Client: Which surface of the target does this nanobody cover?

Consultant: A mostly helical face of a Dabb family protein from Oceanispirochaeta, where hydrophobic side chains lie among charged ones. All structures and binding changes here come from computation, not from experiment.

Client: The target sequence is: MIKHVVMWTLKDKTKAEELKKAIDSMKGKISSLTDIECGINYNENADCDLVLISMHKTRQDLDAYQVDPIHKEVGVLIGGSVSSRHAVDFEY

The starting nanobody is: QVQLVESGGGLVQAGGSLRLSCAASGFTYRIPVTWWYRQAPGKEREWVAAITESGRLSWYADSVKGRFTISRDNAKNTVYLQMNSLKPEDTAVYYCNVLTQTSSGGFDDYWGQGTQVTVSA

The predicted pose of the binder on its target:
Amino acid sequence: MIKHVVMWTLKDKTKAEELKKAIDSMKGKISSLTDIECGINYNENADCDLVLISMHKTRQDLDAYQVDPIHKEVGVLIGGSVSSRHAVDFEY
Amino acid sequence: QVQLVESGGGLVQAGGSLRLSCAASGFTYRIPVTWWYRQAPGKEREWVAAITESGRLSWYADSVKGRFTISRDNAKNTVYLQMNSLKPEDTAVYYCNVLTQTSSGGFDDYWGQGTQVTVSA
Repeated sequence: MIKHVVMWTLKDKTKAEELKKAIDSMKGKISSLTDIECGINYNENADCDLVLISMHKTRQDLDAYQVDPIHKEVGVLIGGSVSSRHAVDFEY
Repeated sequence: QVQLVESGGGLVQAGGSLRLSCAASGFTYRIPVTWWYRQAPGKEREWVAAITESGRLSWYADSVKGRFTISRDNAKNTVYLQMNSLKPEDTAVYYCNVLTQTSSGGFDDYWGQGTQVTVSA
């Protein structure tokens, strides 16, 4: 099993709920995506504003998810909305 | 040059339905997401629904989920908002909004003129 964790800082923090709903809407729509959740930072002293945690059965499924047309469309929206991106992928 | 034109607004009784259209023309860049927003008198503008360019993904504000449906016809370059089970609190000017990515990595923000929806009790 693979977890894909991405943290962002947002250009406009007031967009966090809309971006969360866009990310959450992918749940159940991509066969290579086992599960996904998106969290909005509550701690004013934290480094980042928004986190995505996705789960995949294999490394190959994570690769398929990354190039899925649905993910790419959400990715364009996210890419235009963020000022930094940090990611870690790990087996569990 | 670039234009967004909303249509389909009007007066309807509570419980009724309306279908709004947003026709886009003159855009030379991709429009990855199209939104519907609304603004009631004396209130701030709020997002209502969004749809991706392909139409494969859409999402909604909680206040309209289950009652409104966003869709698109790419042959006509038009996005629709089907509004069912309308309530007086849905009364607002409805706007479509698109973002296009600039060469500098930002977005240009385009809005239509709006269409009035009035829901009577």

With each chain numbered sequentially, what touches what?

Consultant: The binder's Pro32, Val33 and Trp35 in CDR1 rest on the target's Val76 and Leu77. CDR2 hydrogen-bonds to target Glu73 and covers Ile70, while CDR3 reaches target Gly80. The framework meets target Lys15, Glu18 and Lys21. Each step is compared with the template, meaning the best design so far.

Client: What happens in CDR2 with arginine in place of Thr52, lysine in place of Arg56 and alanine in place of Leu57?

Consultant: Predicted binding is about the same, and the template stays. The nanobody sits differently, though. Thr52 hydrogen-bonds to target Glu73, whereas Arg52 forms a salt bridge with target Asp63. Lys56 gives up target Ile70, and Ala57 only grazes Asp63 where leucine covers target Ser25, Lys29 and Ile70.

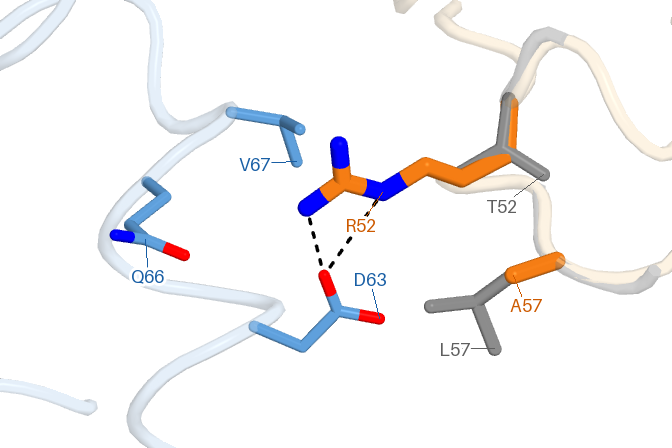
Arg52 and Ala57 near target Asp63, Gln66 and Val67, with the old binder overlaid on the new pose; old side chains are gray, new ones orange and target residues blue. Each close-up shows one of several predicted models, with close polar atoms joined by dashes; some don't hold up in repeat predictions, and the text doesn't count them.

Client: And serine in place of Arg30 in CDR1, with glutamine in place of Glu53 and glycine in place of Arg56 in CDR2?

Consultant: That is a much poorer predicted binder, with no reliable placement on the target. In the template, Arg30 brushes target Val76, the Glu53 backbone bonds to Glu73, and Arg56 lies against Ile70. Glycine may leave Ile70 uncovered and loosen the loop, but no single change can be blamed.

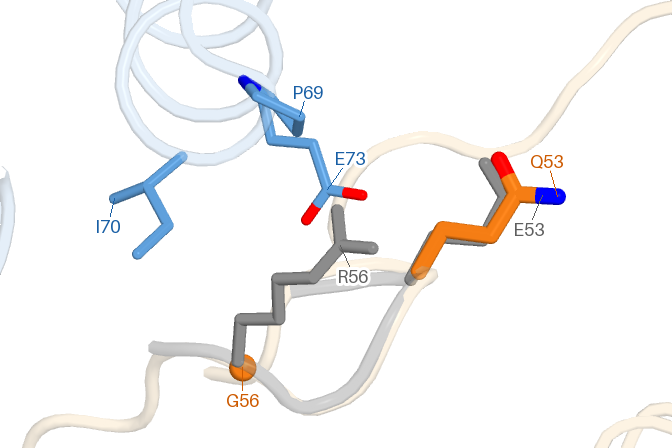
Gln53 and Gly56 with target Pro69, Ile70 and Glu73.

Client: What about histidine in place of Glu53, alone?

Consultant: It too makes a far poorer predicted binder, and its position becomes uncertain. Glu53 bonds to target Glu73 through its backbone, which histidine also has, so the contacts don't explain the loss.

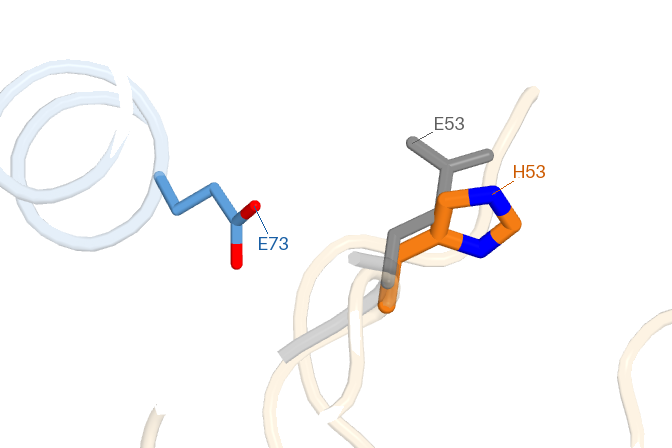
His53 with target Glu73.

Client: Next door in CDR2, how does aspartate in place of Ser54 fare?

Consultant: The result is a poorer predicted binder, without a dependable pose. Ser54 hydrogen-bonds to target Glu73 through both backbone and hydroxyl. Aspartate would replace that hydroxyl donor with a negative charge, probably repelling the glutamate.

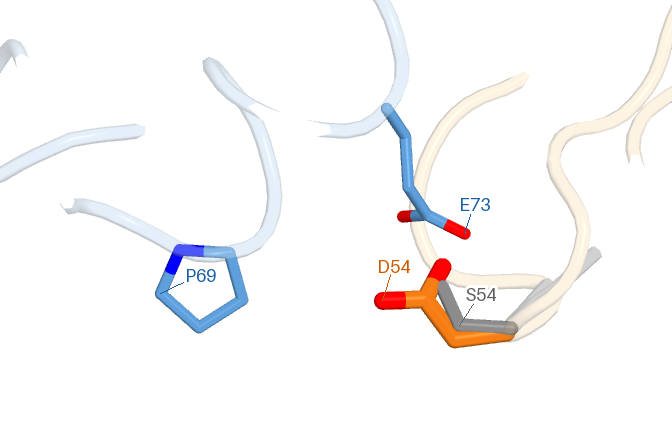
Asp54, overlaid on the earlier pose, with target Pro69 and Glu73.

Client: And leucine in place of Ser54?

Consultant: A much poorer predicted binder, again with no clear placement. Leucine's side chain cannot hydrogen-bond to target Glu73 as serine's does, and it would put hydrophobic bulk beside a charge.

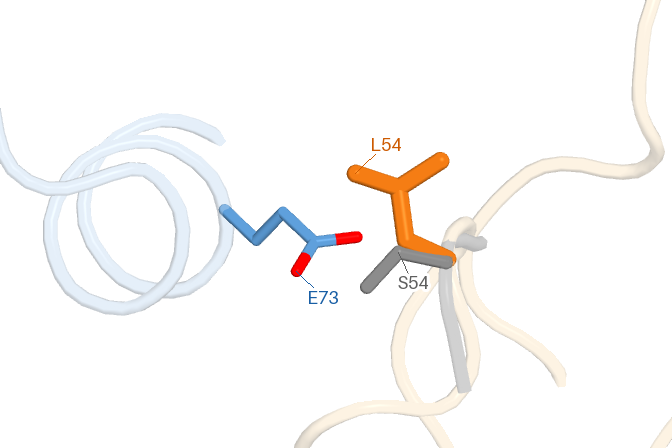
Leu54, overlaid on the earlier pose, with target Glu73.

Client: Take lysine in place of Trp35 in CDR1, plus histidine in place of Thr52 and phenylalanine in place of Trp59 in CDR2.

Consultant: Together they give a far poorer predicted binder that finds no convincing seat. Both tryptophans lie on target Leu77, Trp59 also spans Lys21 and Ala22, and Thr52 bonds to Glu73. Losing broad rings and a hydroxyl at once could weaken both the hydrophobic and polar contacts.

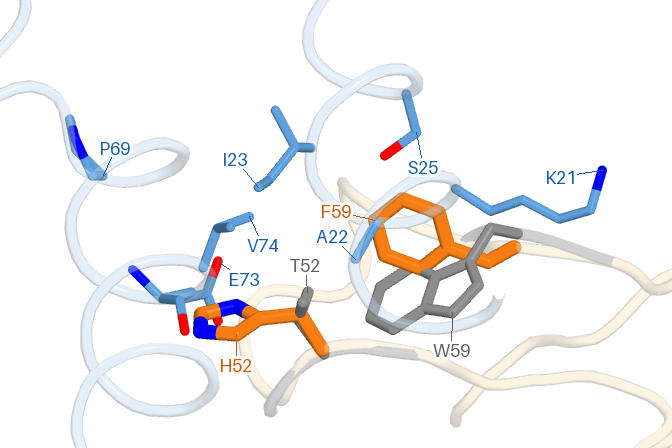
His52 and Phe59, overlaid on the earlier pose, with target residues including Lys21, Ala22 and Glu73.

Client: How about glutamine in place of Leu57 and threonine in place of Ser58 in CDR2, with aspartate in place of Gly105 in CDR3?

Consultant: This is a poorer predicted binder, and its pose is unresolved. Leu57 nestles against target Ser25, Lys29 and Ile70, while Ser58 only skims Ser25 and Gly105 has no lasting contact. Making position 57 polar is a plausible cause, though it isn't isolated.

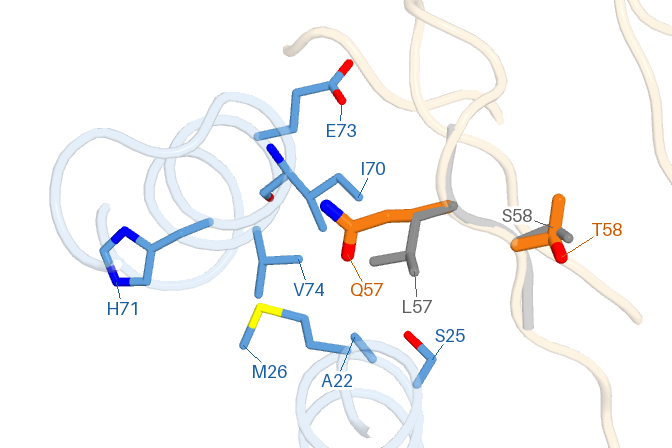
Gln57 and Thr58, overlaid on the earlier pose, with target residues including Ser25, Met26 and Ile70.

Client: What does arginine in place of Ser54 do?

Consultant: It yields a poorer predicted binder with no trustworthy pose, although its charge complements target Glu73. Since acidic, hydrophobic and basic replacements all lose ground, the likely need is serine's small hydroxyl at close range.

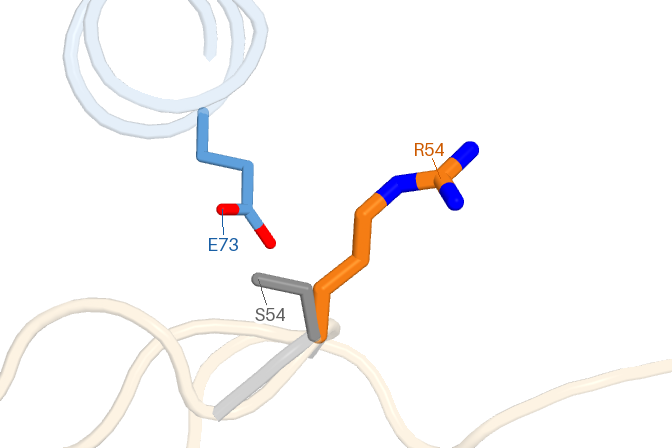
Arg54, overlaid on the earlier pose, with target Glu73.

Client: And leucine in place of Arg56 in CDR2, with serine in place of Thr100 and alanine in place of Ser103 in CDR3?

Consultant: This one is a better predicted binder, and all three changes enter the template. Leu56 rests on target Ile70 as arginine does, but offers that hydrophobic residue an uncharged partner. Neither CDR3 position holds a stable contact before or after, so leucine is the likeliest contributor, though not a proven one.

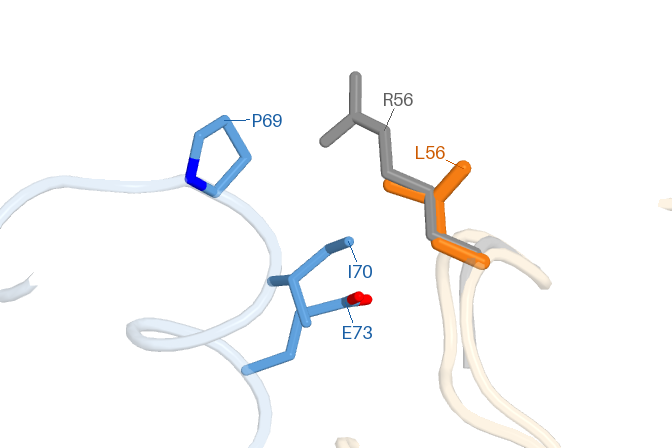
Leu56 with target Pro69, Ile70 and Glu73.

Client: In CDR1, what comes of valine in place of Pro32?

Consultant: Valine makes a better predicted binder and is carried forward. Proline touches target Val76, while valine's branched side chain reaches Leu77 too, probably covering the hydrophobic patch more fully. Elsewhere, binder Phe107 gains contact with Leu77, and Trp59 gains a hydrogen bond to the backbone of target Glu18 as Trp35 loses its bond to that residue.

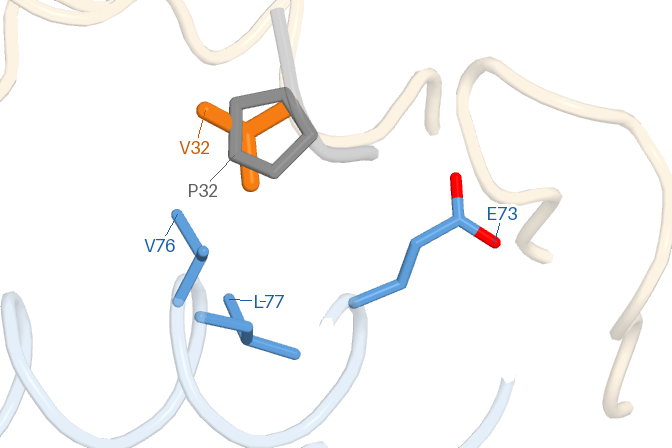
Val32 with target Glu73, Val76 and Leu77.

Client: On this template, what about aspartate in place of Ser54?

Consultant: Here it is a much poorer predicted binder, with no settled pose. The changes carried forward evidently don't make up for losing the serine hydroxyl that faces target Glu73.

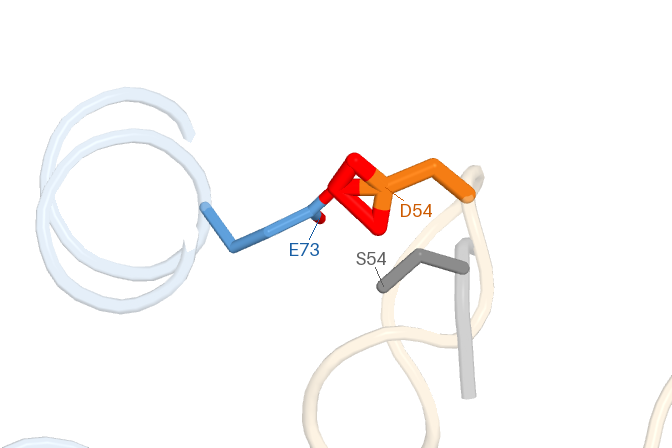
Asp54 with target Glu73.

Client: And phenylalanine in place of Leu99, in CDR3?

Consultant: A far better predicted binder results, and it becomes the template. Leucine hardly reaches target Leu77, whereas the ring lies on both Leu77 and Gly80. Glycine has no side chain, so it plausibly leaves room for a flat ring against the helix. Binder Tyr37 switches its hydrogen bond from target Lys15 to Glu18, and binder Asp109 forms a salt bridge with Lys15. Meanwhile, binder Leu57 loses contact with target Met26, and Phe107 with Leu77.

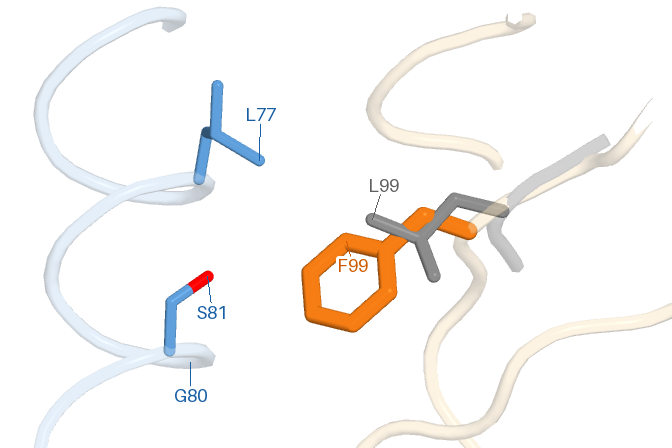
Phe99 with target Leu77, Gly80 and Ser81.

Client: What about tyrosine in place of Arg30, aspartate in place of Glu53 and isoleucine in place of Phe99, one in each CDR?

Consultant: They make a much poorer predicted binder. Asp53 keeps the backbone bond to target Glu73, but Tyr30 drops arginine's contact with Val76, and Ile99 holds neither Leu77 nor Gly80. Also gone are the Asp109 salt bridge, Trp59's bond to target Glu18 and Leu57's contact with Lys29. Removing the ring probably contributes.

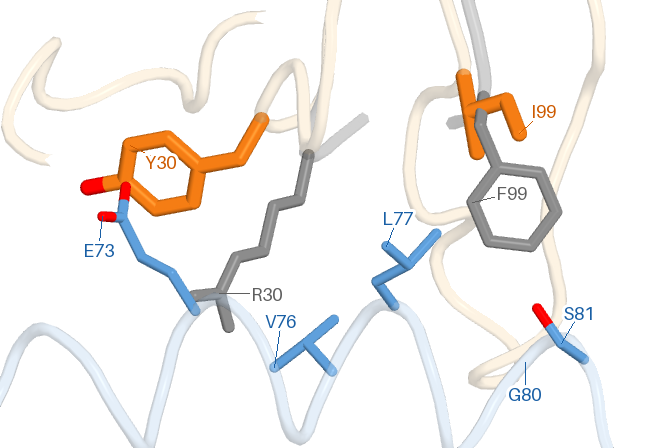
Tyr30 and Ile99 with target residues including Val76, Leu77 and Gly80.

Client: And glutamine in place of Leu56, phenylalanine in place of Leu57 and methionine in place of Phe107?

Consultant: The variant is a far poorer predicted binder and cannot be placed reliably. Both template leucines cover target Ile70, and Phe107 lies over Val76 and Gly80. Added polarity at 56, crowding at 57 or the missing ring at 107 could each matter.

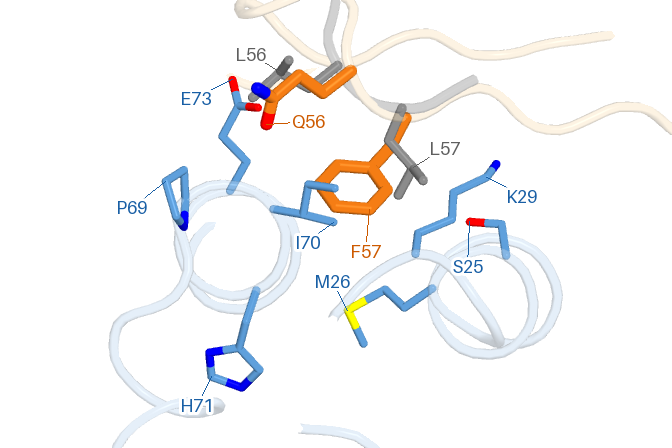
Gln56 and Phe57, overlaid on the earlier pose, with target residues including Ser25, Lys29 and Ile70.

Client: Within CDR2, how do aspartate in place of Glu53, isoleucine in place of Leu56 and threonine in place of Trp59 fare?

Consultant: Again the design is a much poorer predicted binder, its pose in doubt. The first two changes are conservative, at positions touching target Glu73 and Ile70. Threonine is the main suspect, being too small to span target Lys21, Ala22 and Leu77 and bond to Glu18 as tryptophan does.

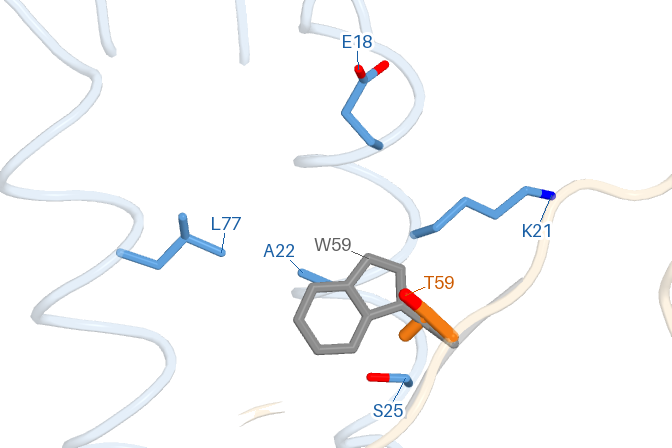
Thr59, overlaid on the earlier pose, with target residues including Glu18, Lys21, Ala22 and Leu77.

Client: Consider tryptophan in place of Leu57, leucine in place of Phe99 and alanine in place of Phe107.

Consultant: That combination is a far poorer predicted binder, lacking a credible pose. It removes both CDR3 rings from around target Gly80, and tryptophan may be too bulky for leucine's spot among Ser25, Lys29 and Ile70. The effects cannot be separated.

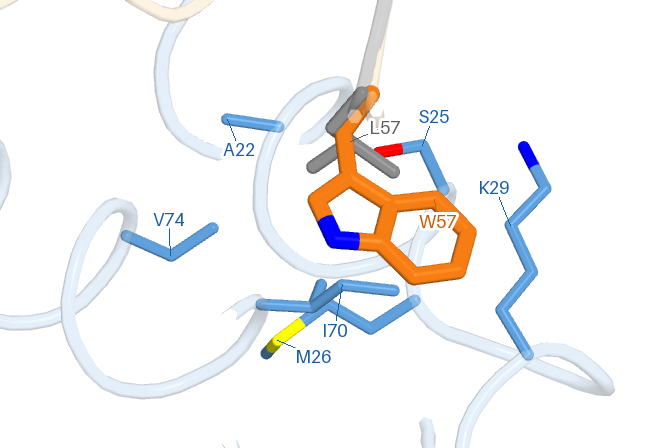
Trp57, overlaid on the earlier pose, with target residues including Ser25, Lys29 and Ile70.

Client: What about aspartate in place of Phe99, alone?

Consultant: Aspartate gives a much poorer predicted binder. It leaves target Gly80 and only brushes Leu77, as might be expected of a short, charged group on a hydrophobic surface. Binder Phe107 shifts from target Val76 to Leu77, while the Asp109 salt bridge and Trp59's bond to target Glu18 disappear.

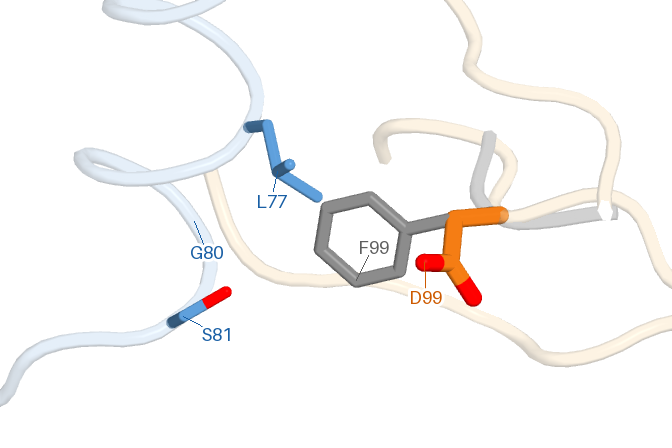
Asp99 with target Leu77, Gly80 and Ser81.

Client: And arginine in place of Glu53?

Consultant: It is neither a better nor a poorer predicted binder, so the template keeps glutamate. The backbone bond to target Glu73 survives the charge reversal, suggesting that charge matters little here. Why histidine fares so differently on the starting design remains unexplained.

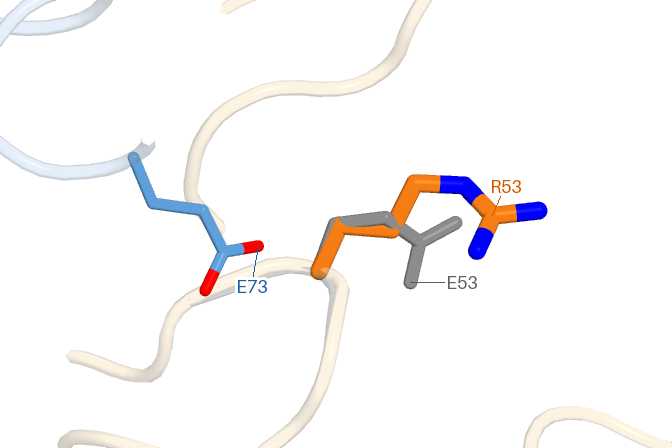
Arg53 with target Glu73.

Client: Which design is best overall?

Consultant: The template carrying Val32, Leu56, Phe99, Ser100 and Ala103. It is a far better predicted binder than the start, with a confidently modelled interface.

Its sequence is: QVQLVESGGGLVQAGGSLRLSCAASGFTYRIVVTWWYRQAPGKEREWVAAITESGLLSWYADSVKGRFTISRDNAKNTVYLQMNSLKPEDTAVYYCNVFSQTASGGFDDYWGQGTQVTVSA

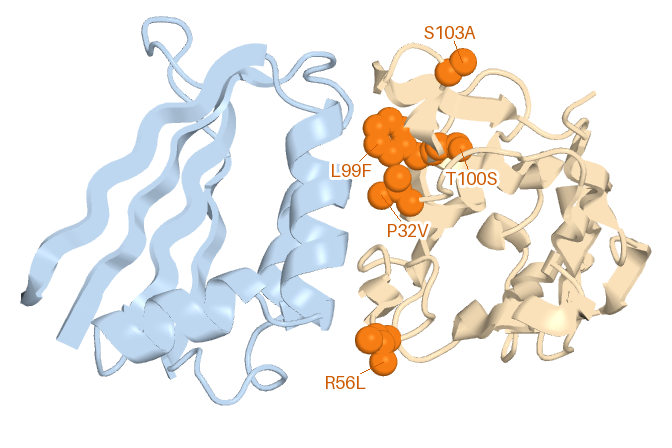
The final complex, with the target pale blue, the binder pale orange and side chains that differ from the start as orange spheres.

Client: So what does this target want from a binder?

Consultant: The predictions favor close hydrophobic cover of target Val76, Leu77 and Gly80, especially an aromatic ring at binder position 99 and valine at 32, alongside Val33, Trp35 and Phe107. At target Glu73 they favor small hydroxyls, clearly Ser54 and probably Thr52, plus the backbone of 53.

Leucines at 56 and 57 seem to suit target Ile70, and Trp59 bridges Lys21, Ala22 and Leu77, though that evidence comes from combined changes. At the polar rim, binder Tyr37, Asp62 and Asp109 pair with target Glu18, Lys21 and Lys15, respectively.

The predictions argue against charge or bulk at 54, histidine at 53 and aspartate or a smaller aliphatic residue at 99, and more tentatively against shrinking the other aromatic side chains on this face.